The target is a ferric uptake regulation protein from Gemmatimonadota, possibly just one domain of it. Its binding site combines helix and loop surfaces, with small hydrophobic side chains lying beside a group of glutamates.

Target sequence: MSNPSTTVSTRPPLGCAAVMMQVLRGELRERELPFTHQREAIAQILFESTRHLSADDVAASLRQRGEHAGKATVYRTLALLVELGLATEHDFDEGFKRYETQVGAAQHDHLICTECGRVSTFHHPELDRILAEAAAEKGFAPITRQVKIFGTCSESAACRKALRTYREVGPTS

The starting design is a 67-residue minibinder with two helices: MADESSDDHARKQRFRERIQQLVDASQEAARRGNDRKVDRLVDELRRLLRRFRRFRRRLRRRRRRRQ

Predicted structure:
């Protein structure tokens, strides 16, 4: 009897970041551009993140990993990822751009602060189930969703002040 | 004014959905140890991303001409 052991590999599955890195490697090779360690490290940080990262966020993450790249190199690499379609560039009116991997690790939804523009992401497995049930009740097999919630955060004094005013007046006054 | 029409937004969304589907399929093929399928799906994903890039370039050119 052969063998099979198809032991299902006990290694972690190929993650979204690894797929995107394979794509990047292929695109750079086709364009005869070098796949440098700095480009790989910057791309890895972005592809692993579920956040919207600025160039400064990427540089800080590099330093935390014992890596280094000048800010110009970080920006040029992020711009390349956007041009290749591997990242999305966002302008939240902060005076700088934020970057998100073209595809996330899983479905994620967004919270946007209307006062300071801060964007957070969230994922709640129970919400996935509820939405799948609702879709099934209407005869749909869902493929994807986008949920954005606009509100007020508590990050700054201005945001906290706006939040208190909102609660005093009410959303439907 | 508005950065893009509702049709352009819908086309962007369809590209994003297809990209996500190919990434998910690549991950599933990898879980099954099917390296050939992974390679084929990654190649397909690369082709889709090039089409998406061309679409975005055309959209940027149209917006500049309208301004």
């Amino acid at each position: 009897m052969s063998n099979p052991s198809t032991t299902v590999s006990t290694r972690p599955p190929l993650g979204c970041a690894a797929v995107m890195m394979q794509v990047l490697r292929g695109e750079l090779r086709e364009r005869e551009l070098p796949f440098t360690h700095q480009r790989e490290a910057i791309a890895q940080i972005l592809f692993e993140s579920t956040r919207h990262l600025s160039a400064d966020d990427v540089a800080a993450s590099l330093r935390q990993r014992g890596e280094h790249a000048g800010k110009a190199t970080v920006y040029r690499t992020l711009a390349l990822l956007v041009e290749l379609g591997l990242a999305t560039e966002h302008d939240f009116d902060e005076g700088f751009k934020r970057y998100e991997t073209q595809v996330g690790a899983a479905q994620h939804d967004h919270l946007i602060c209307t006062e300071c523009g801060r964007v957070s992401t969230f994922h709640h497995p129970e919400l996935d189930r509820i939405l799948a049930e609702a879709a099934a009740e209407k005869g749909f097999a869902p493929i994807t969703r986008q949920v954005k919630i606009f509100g007020t955060c508590s990050e700054s004094a201005a945001c906290r002040k706006a939040l208190r005013t909102y609660r005093e007046v009410g959303p439907t006054s | 004014m508005a950065d893009e029409s509702s049709d352009d937004h819908a086309r962007k969304q369809r590209f994003r959905e297809r990209i996500q589907q190919l990434v998910d399929a690549s991950q599933e093929a990898a879980r099954r140890g099917n390296d050939r399928k992974v390679d084929r799906l990654v190649d397909e994903l690369r082709r889709l991303l090039r089409r998406f890039r061309r679409f975005r370039r055309r959209l940027r050119r149209r917006r500049r001409r309208r301004q």

All structures and binding effects described here are computed predictions, not experimental findings. Each mutant carries substitutions in the binder and is compared with the template, the best design so far.

## Mutant 1

Problem: What would you expect if S26L and R50N were applied to the binder?

Solution: Expect much weaker predicted binding. In the template, Ser26 rests against target Val19, and Arg50 forms salt bridges with target Glu27 and Glu30. Leucine adds bulk and asparagine removes a charge, so either could be responsible. The mutant has no reliable pose, and the template stays.

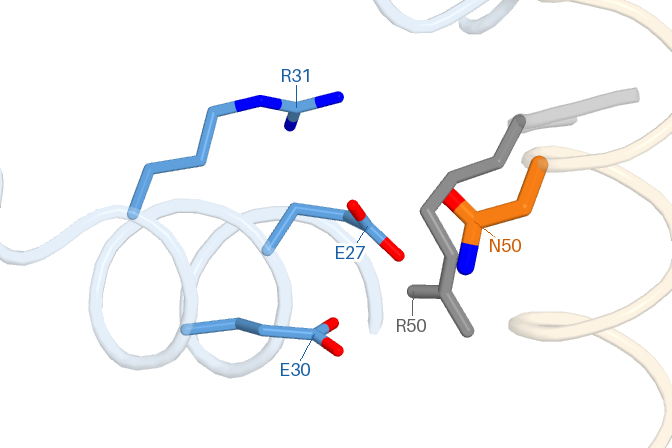
R50N is shown near target Glu27, Glu30 and Arg31, with the old side chain gray, the new one orange and target residues blue. These views use one predicted model apiece and draw its polar contacts as dashes; the text counts only contacts that most of the models share.

## Mutant 2

Problem: Answer with up, down or flat: how do Q21I and S26M affect binding?

Solution: Down, the prediction says. Binder Gln21 has no lasting target contact, while Ser26 again gives way to a larger residue. Space beside target Val19 may be limited, but the mutant cannot be placed confidently enough to check.

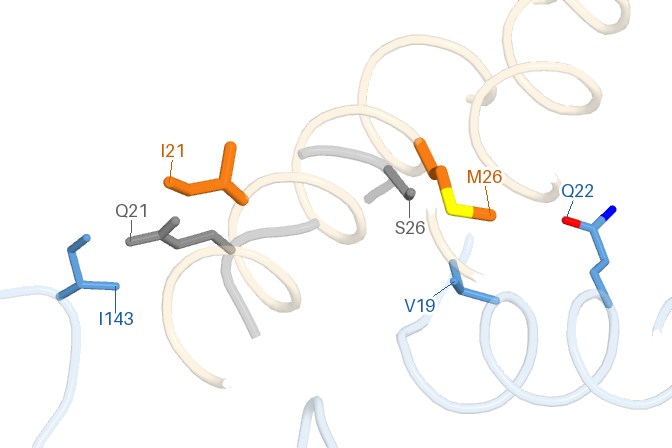
S26M and Q21I are shown with target Val19, Gln22 and Ile143.

## Mutant 3

Problem: Tell me whether the Q13K, R46N mutant gains or loses affinity.

Solution: It loses predicted affinity. Binder Arg46 lies against target Val23 and Gly26, hydrogen-bonds to that glycine's backbone, and pairs with target Glu27 and Glu30. Short, neutral asparagine probably cannot do all this, though its position is uncertain. Binder Gln13 only grazes target Gln146, making it the less likely cause.

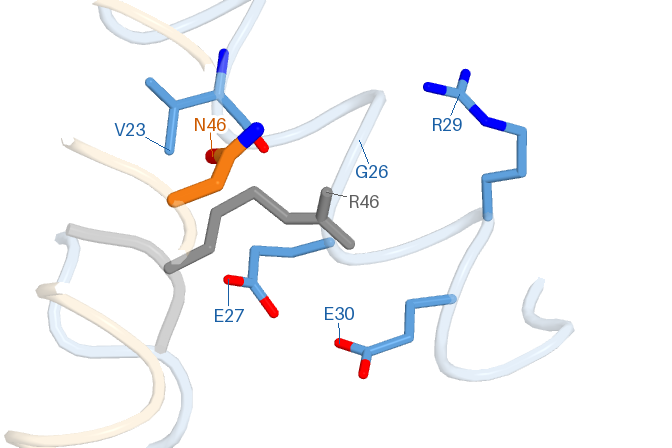
R46N is shown with target Val23, Gly26, Glu27 and Glu30.

## Mutant 4

Problem: With L49D and F52M, is binding tightened or loosened?

Solution: Greatly loosened, by the look of the prediction. Binder Leu49 sits against target Gly85, and binder Phe52 brushes target Gln102. No dependable pose emerges, but putting a charged aspartate where leucine packs plausibly carries a cost for stripping away its water.

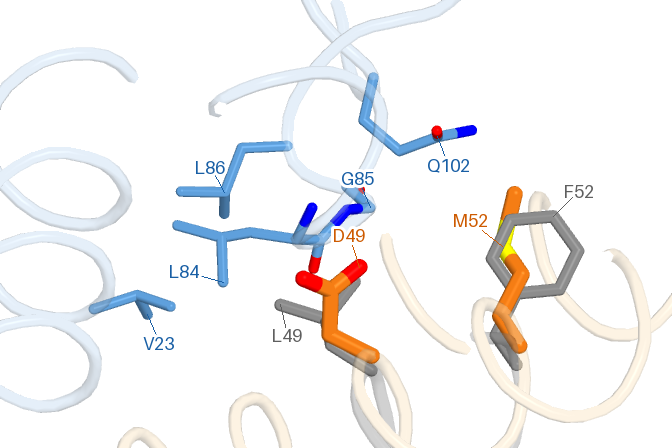
L49D and F52M are overlaid on the template's pose, near target Leu84, Gly85 and Gln102.

## Mutant 5

Problem: True or false: R31K with R46N weakens binding.

Solution: True, modelled binding becomes weaker. Binder Arg31 makes no persistent contact in the template, and lysine keeps its charge. Suspicion therefore falls again on losing binder Arg46 and its salt bridges, although the mutant's own contacts are unresolved.

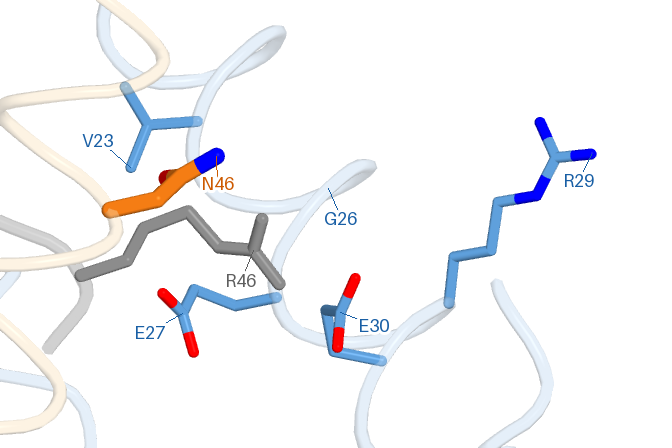
R46N appears beside target Gly26, Glu27, Arg29 and Glu30.

## Mutant 6

Problem: What would you expect from R46H together with R53W?

Solution: Expect weaker computed binding. Histidine is shorter than arginine and mostly neutral, so it is probably a poor partner for target Glu27 and Glu30. Binder Arg53 touches target Glu83 but also lies near the like-charged target Arg31. Any relief of that repulsion by tryptophan is evidently insufficient, and no clear pose results.

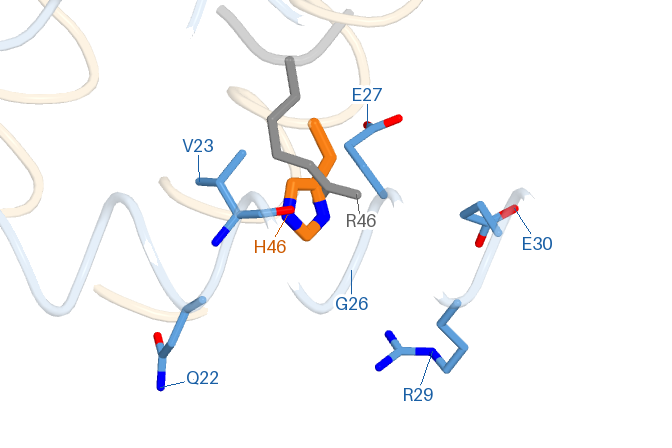
R46H is shown with target Val23, Gly26, Glu27 and Glu30.

## Mutant 7

Problem: Up, down or flat: how do V42A and R46L affect binding?

Solution: Far down, as modelled. Binder Val42 nestles against target Gln22 and Val23, and alanine offers less surface there. Leucine at position 46 supplies hydrocarbon but no charge or side-chain hydrogen bond. Both losses may matter, but the mutant's placement is too uncertain to tell.

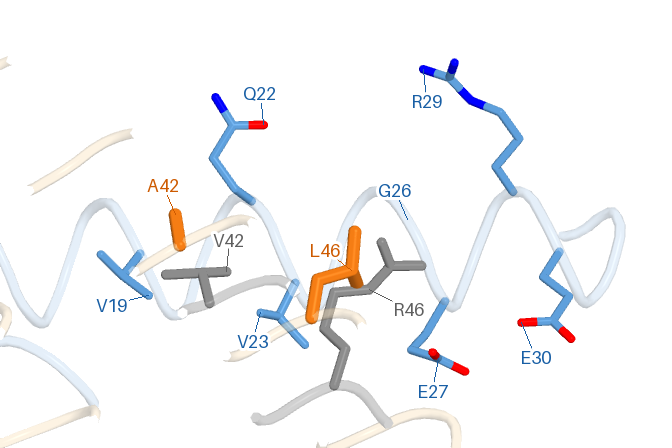
R46L and V42A are shown with target Gln22, Val23, Glu27 and Glu30.

## Mutant 8

Problem: Tell me whether the L45N, R46K mutant gains or loses affinity.

Solution: It loses a great deal of predicted affinity. Binder Leu45 covers target Val23, a hydrophobic contact ill suited to asparagine. Lysine keeps the charge at position 46 but lacks arginine's broad hydrogen-bonding group. With paired substitutions and no trustworthy pose, we cannot say whether lysine alone would serve.

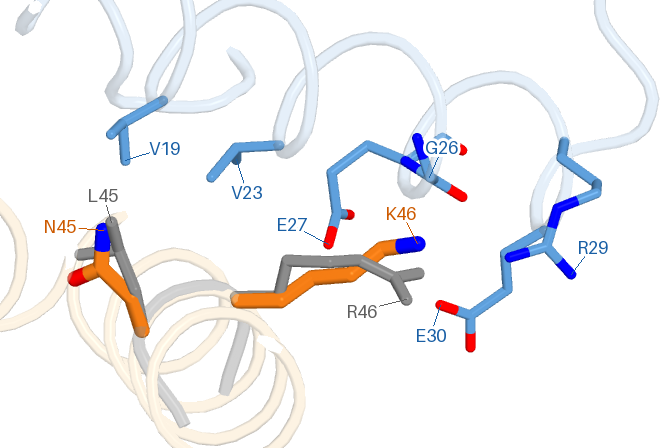
R46K and L45N are overlaid on the template's pose, near target Val23, Glu27 and Glu30.

## Mutant 9

Problem: With S5I and S6V, is binding tightened or loosened?

Solution: Greatly tightened, according to the prediction. Neither serine has a steady contact, whereas binder Val6 now meets target Phe150, and binder Ile5 skims target Cys113, Thr114, Glu115 and Gly117. Elsewhere, binder Phe52 settles against target Gln102, while binder Arg57 loses its salt bridge to target Glu83. Added hydrophobic contact may explain the gain, though neither substitution is tested alone. Both enter the template.

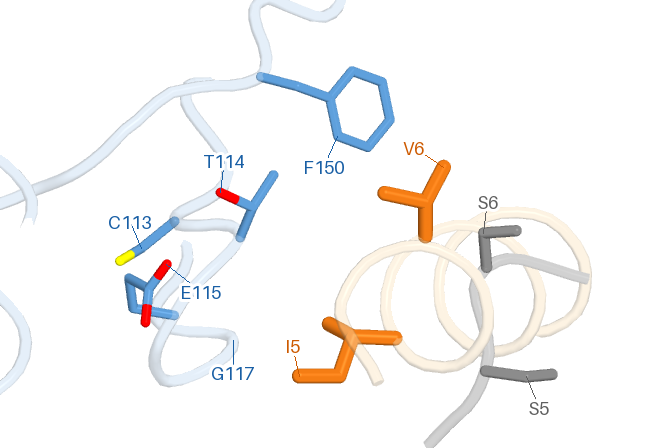
S5I and S6V are shown with target Cys113, Thr114, Glu115 and Phe150, with the earlier binder overlaid on the mutant's pose.

## Mutant 10

Problem: True or false: A2D with A10E weakens binding.

Solution: True, it is predicted to weaken. Binder Ala2 only grazes target Thr114, and binder Ala10 and both new acids have no stable contact. Binder Phe52 loses its packing against target Gly85, but the local contacts do not explain the result.

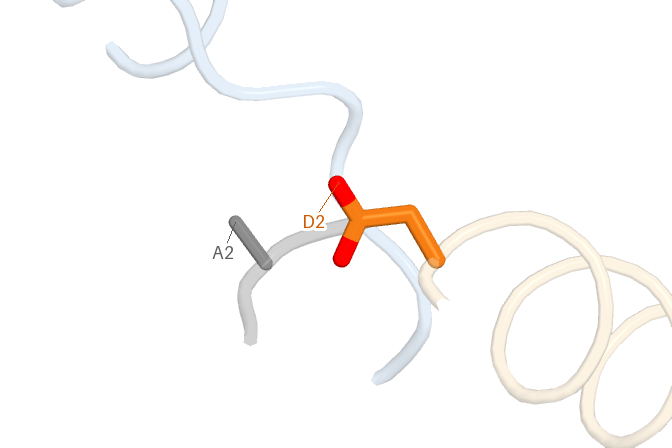
A2D is shown with the template overlaid on the mutant's pose and no target residue close enough to draw.

## Mutant 11

Problem: What would you expect if Q27F and R53Y were applied?

Solution: Expect much weaker modelled binding. In the current template, Arg53 forms a salt bridge with target Glu27, lies against target Glu83 and Leu84, and hydrogen-bonds to that leucine's backbone. Tyrosine cannot keep the salt bridge. Binder Gln27 abuts target Gly15 and Cys16, where phenylalanine may be too bulky. No settled pose is available to confirm either idea.

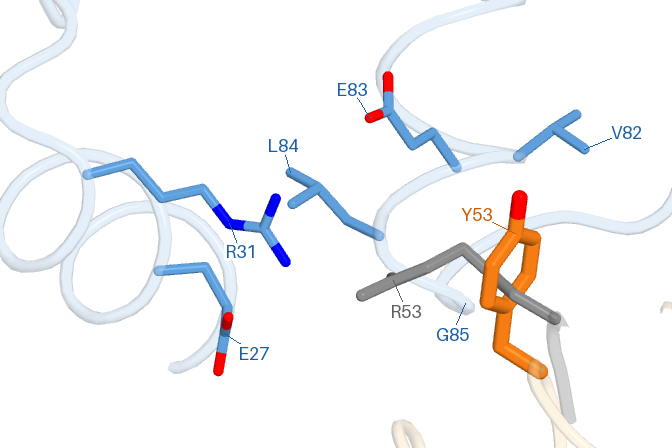
R53Y is shown with target Glu27, Arg31, Glu83 and Leu84.

## Mutant 12

Problem: Answer with up, down or flat: how do R31I and R46E affect binding?

Solution: Sharply down, in the prediction. Binder Arg31 has no regular partner in the template, but R46E reverses a charge facing target Glu27 and Glu30. Repulsion is the natural inference, although the mutant cannot be positioned reliably.

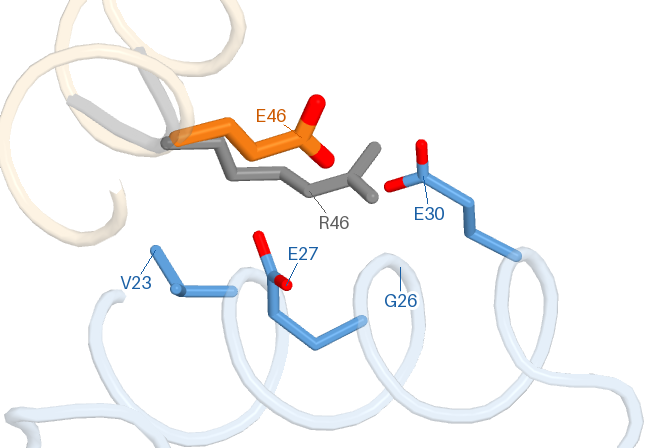
R46E is overlaid on the template's pose, near target Val23, Gly26, Glu27 and Glu30.

## Mutant 13

Problem: Tell me whether the A2D, Q27A mutant gains or loses affinity.

Solution: It gains predicted affinity. Binder Ala27 keeps glutamine's contacts with target Gly15 and Cys16, while binder Asp2 has no steady partner. The pose shifts, and binder Ala30 and Phe52 lose their packing against target Leu14 and Gln102, respectively. A small residue at position 27 may fit this target loop better, which would agree with mutant 11, but its effect is not isolated. Both substitutions join the template.

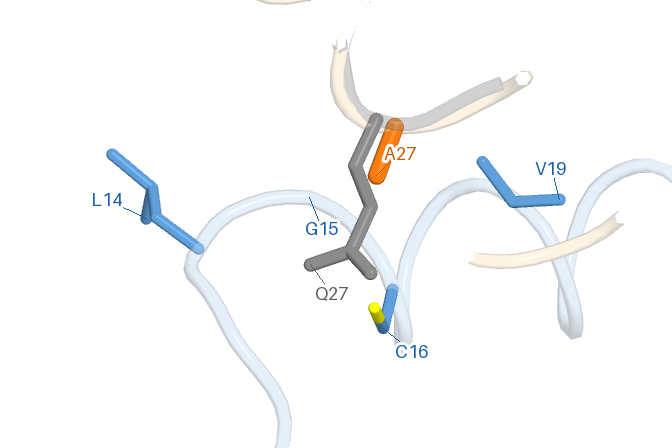
Q27A is shown with target Leu14, Gly15 and Cys16, with the earlier binder overlaid on the mutant's pose.

## Mutant 14

Problem: With H9Y and R56K, is binding tightened or loosened?

Solution: Greatly loosened, by the look of the model. Binder Arg56 hydrogen-bonds to the backbone of target Val82 and Glu83, whereas lysine scarcely reaches that glutamate. Position 9 trades a faint touch on target Thr144 for packing against target Ile143. Binder Val42 also gains contact with target Val23, and binder Arg50 a salt bridge to target Glu27. The lost hydrogen bonds may outweigh these additions, though tyrosine could carry its own cost.

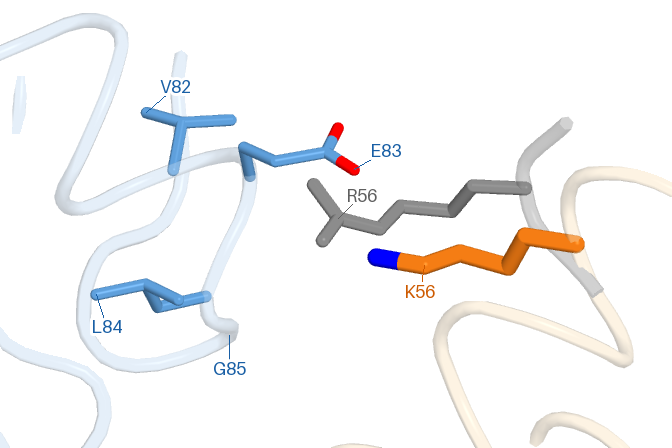
R56K is shown with target Val82, Glu83, Leu84 and Gly85.

## Mutant 15

Problem: True or false: R56L with R60A weakens binding.

Solution: True, computed binding becomes weaker. Neither new residue holds a target contact, so binder Arg56's backbone hydrogen bonds vanish along with binder Arg60's light touch on target Glu83. This again suggests that position 56 needs arginine's reach and hydrogen-bond donors.

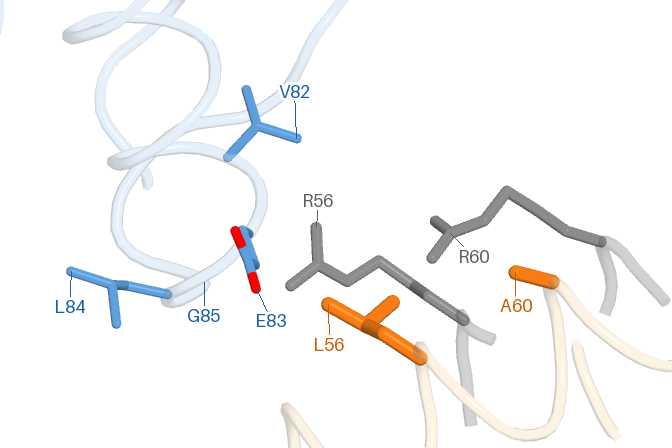
R56L and R60A are shown with target Val82, Glu83, Leu84 and Gly85.

## Mutant 16

Problem: What would you expect from Q13L together with V23A?

Solution: Expect stronger predicted binding. Binder Gln13 merely brushes target Ala106, whereas leucine packs against target Thr144. Binder Val23 touches target Cys16, Val19 and Val103, and alanine keeps only the last of these as the pose shifts. Leucine's nonpolar contact may help, or the smaller alanine may let the helix seat differently. Both are carried into the template.

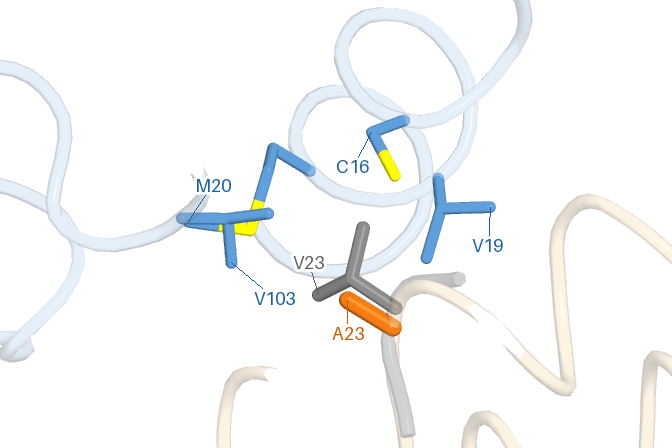
V23A is shown with target Cys16, Val19, Met20 and Val103.

## Mutant 17

Problem: Up, down or flat: how do R16L and A23G affect binding?

Solution: Far down, as computed. Leucine gives up binder Arg16's hydrogen bond to target Gln102, and glycine retains little of binder Ala23's contact with target Val103. The pose moves: binder Gln20 loses its contacts with target Val103 and Gly104, and binder Phe52 comes away from target Gly85. A new hydrogen bond from binder Asp39 to target Gln22 apparently cannot compensate. Glycine may also destabilize the helix.

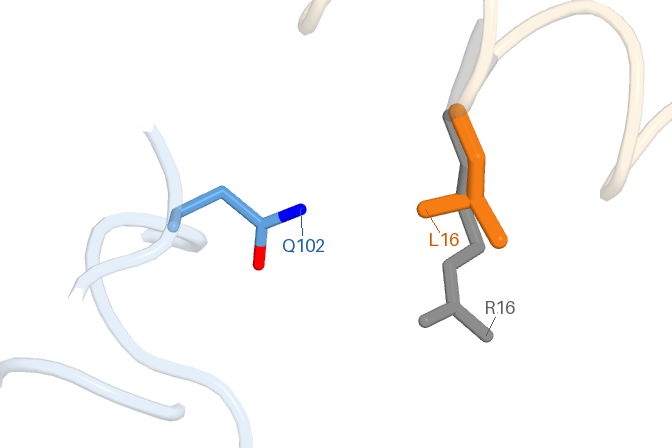
R16L is shown with target Gln102, with the template overlaid on the mutant's pose.

## Mutant 18

Problem: Tell me whether the M1S, A10E mutant gains or loses affinity.

Solution: Neither; predicted affinity is about the same. These positions have no lasting target contact before or after substitution, which fits the result. The template is retained.

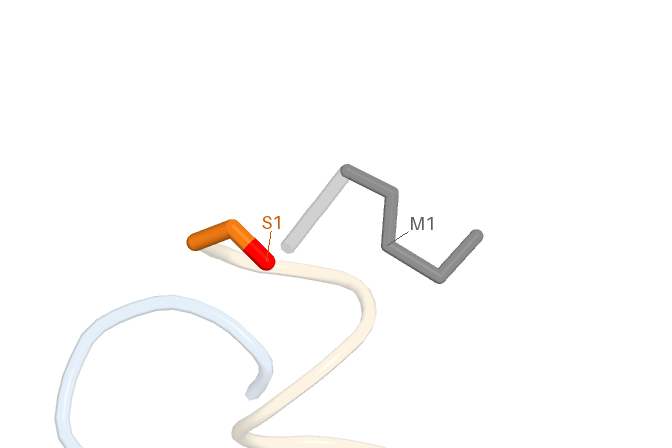
M1S is shown with the template overlaid on the mutant's pose and no target residue close enough to draw.

## What the predictions favor

The best design is mutant 16, which carries A2D, S5I, S6V, Q13L, V23A and Q27A. It is predicted to bind far better than the starting design, and its interface is modelled with confidence.

Final sequence: MDDEIVDDHARKLRFRERIQQLADASAEAARRGNDRKVDRLVDELRRLLRRFRRFRRRLRRRRRRRQ

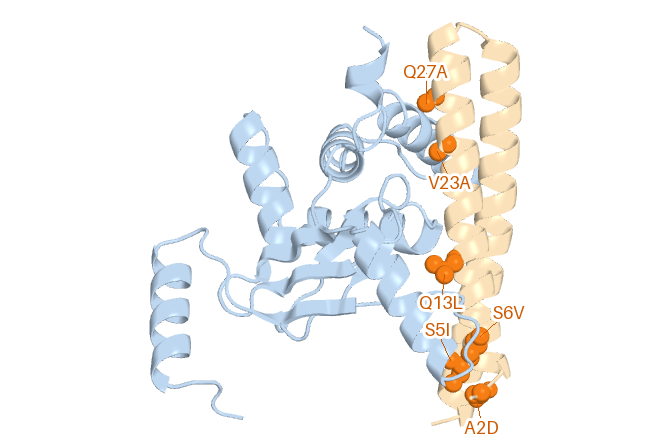
The final complex shows the target in pale blue and the binder in pale orange, with side chains that differ from the start as orange spheres.

Because substitutions come in pairs, preferences at single positions remain inferences. On the binder's first helix, the predictions favor alanine at positions 23 and 27, facing target Val103 and the target's Gly15 and Cys16 loop, and a small Ser26 against target Val19. Binder Leu13 supplies packing against target Thr144, while binder Arg16, Gln20 and Arg31 hydrogen-bond to target Gln102, Gly104 and Leu14, respectively. Hydrophobic residues at binder positions 5 and 6 are favored together, although neither makes a firm contact in the final pose.

On the second helix, the predictions favor hydrophobic Val42, Leu45, Leu49 and Phe52 against target Gln22, Val23 and Gly85. Arginines carry the polar contacts: binder Arg46, Arg50 and Arg53 engage the acidic patch of target Glu27 and Glu30, and binder Arg56 reaches the backbone of target Val82 and Glu83.

The predictions argue against replacing these arginines, above all binder Arg46, as even the mutants with lysine at 46 or 56 fare poorly. They also disfavor bulky side chains at binder positions 26 and 27, polar ones at 45 and 49, and leucine at 16 combined with glycine at 23.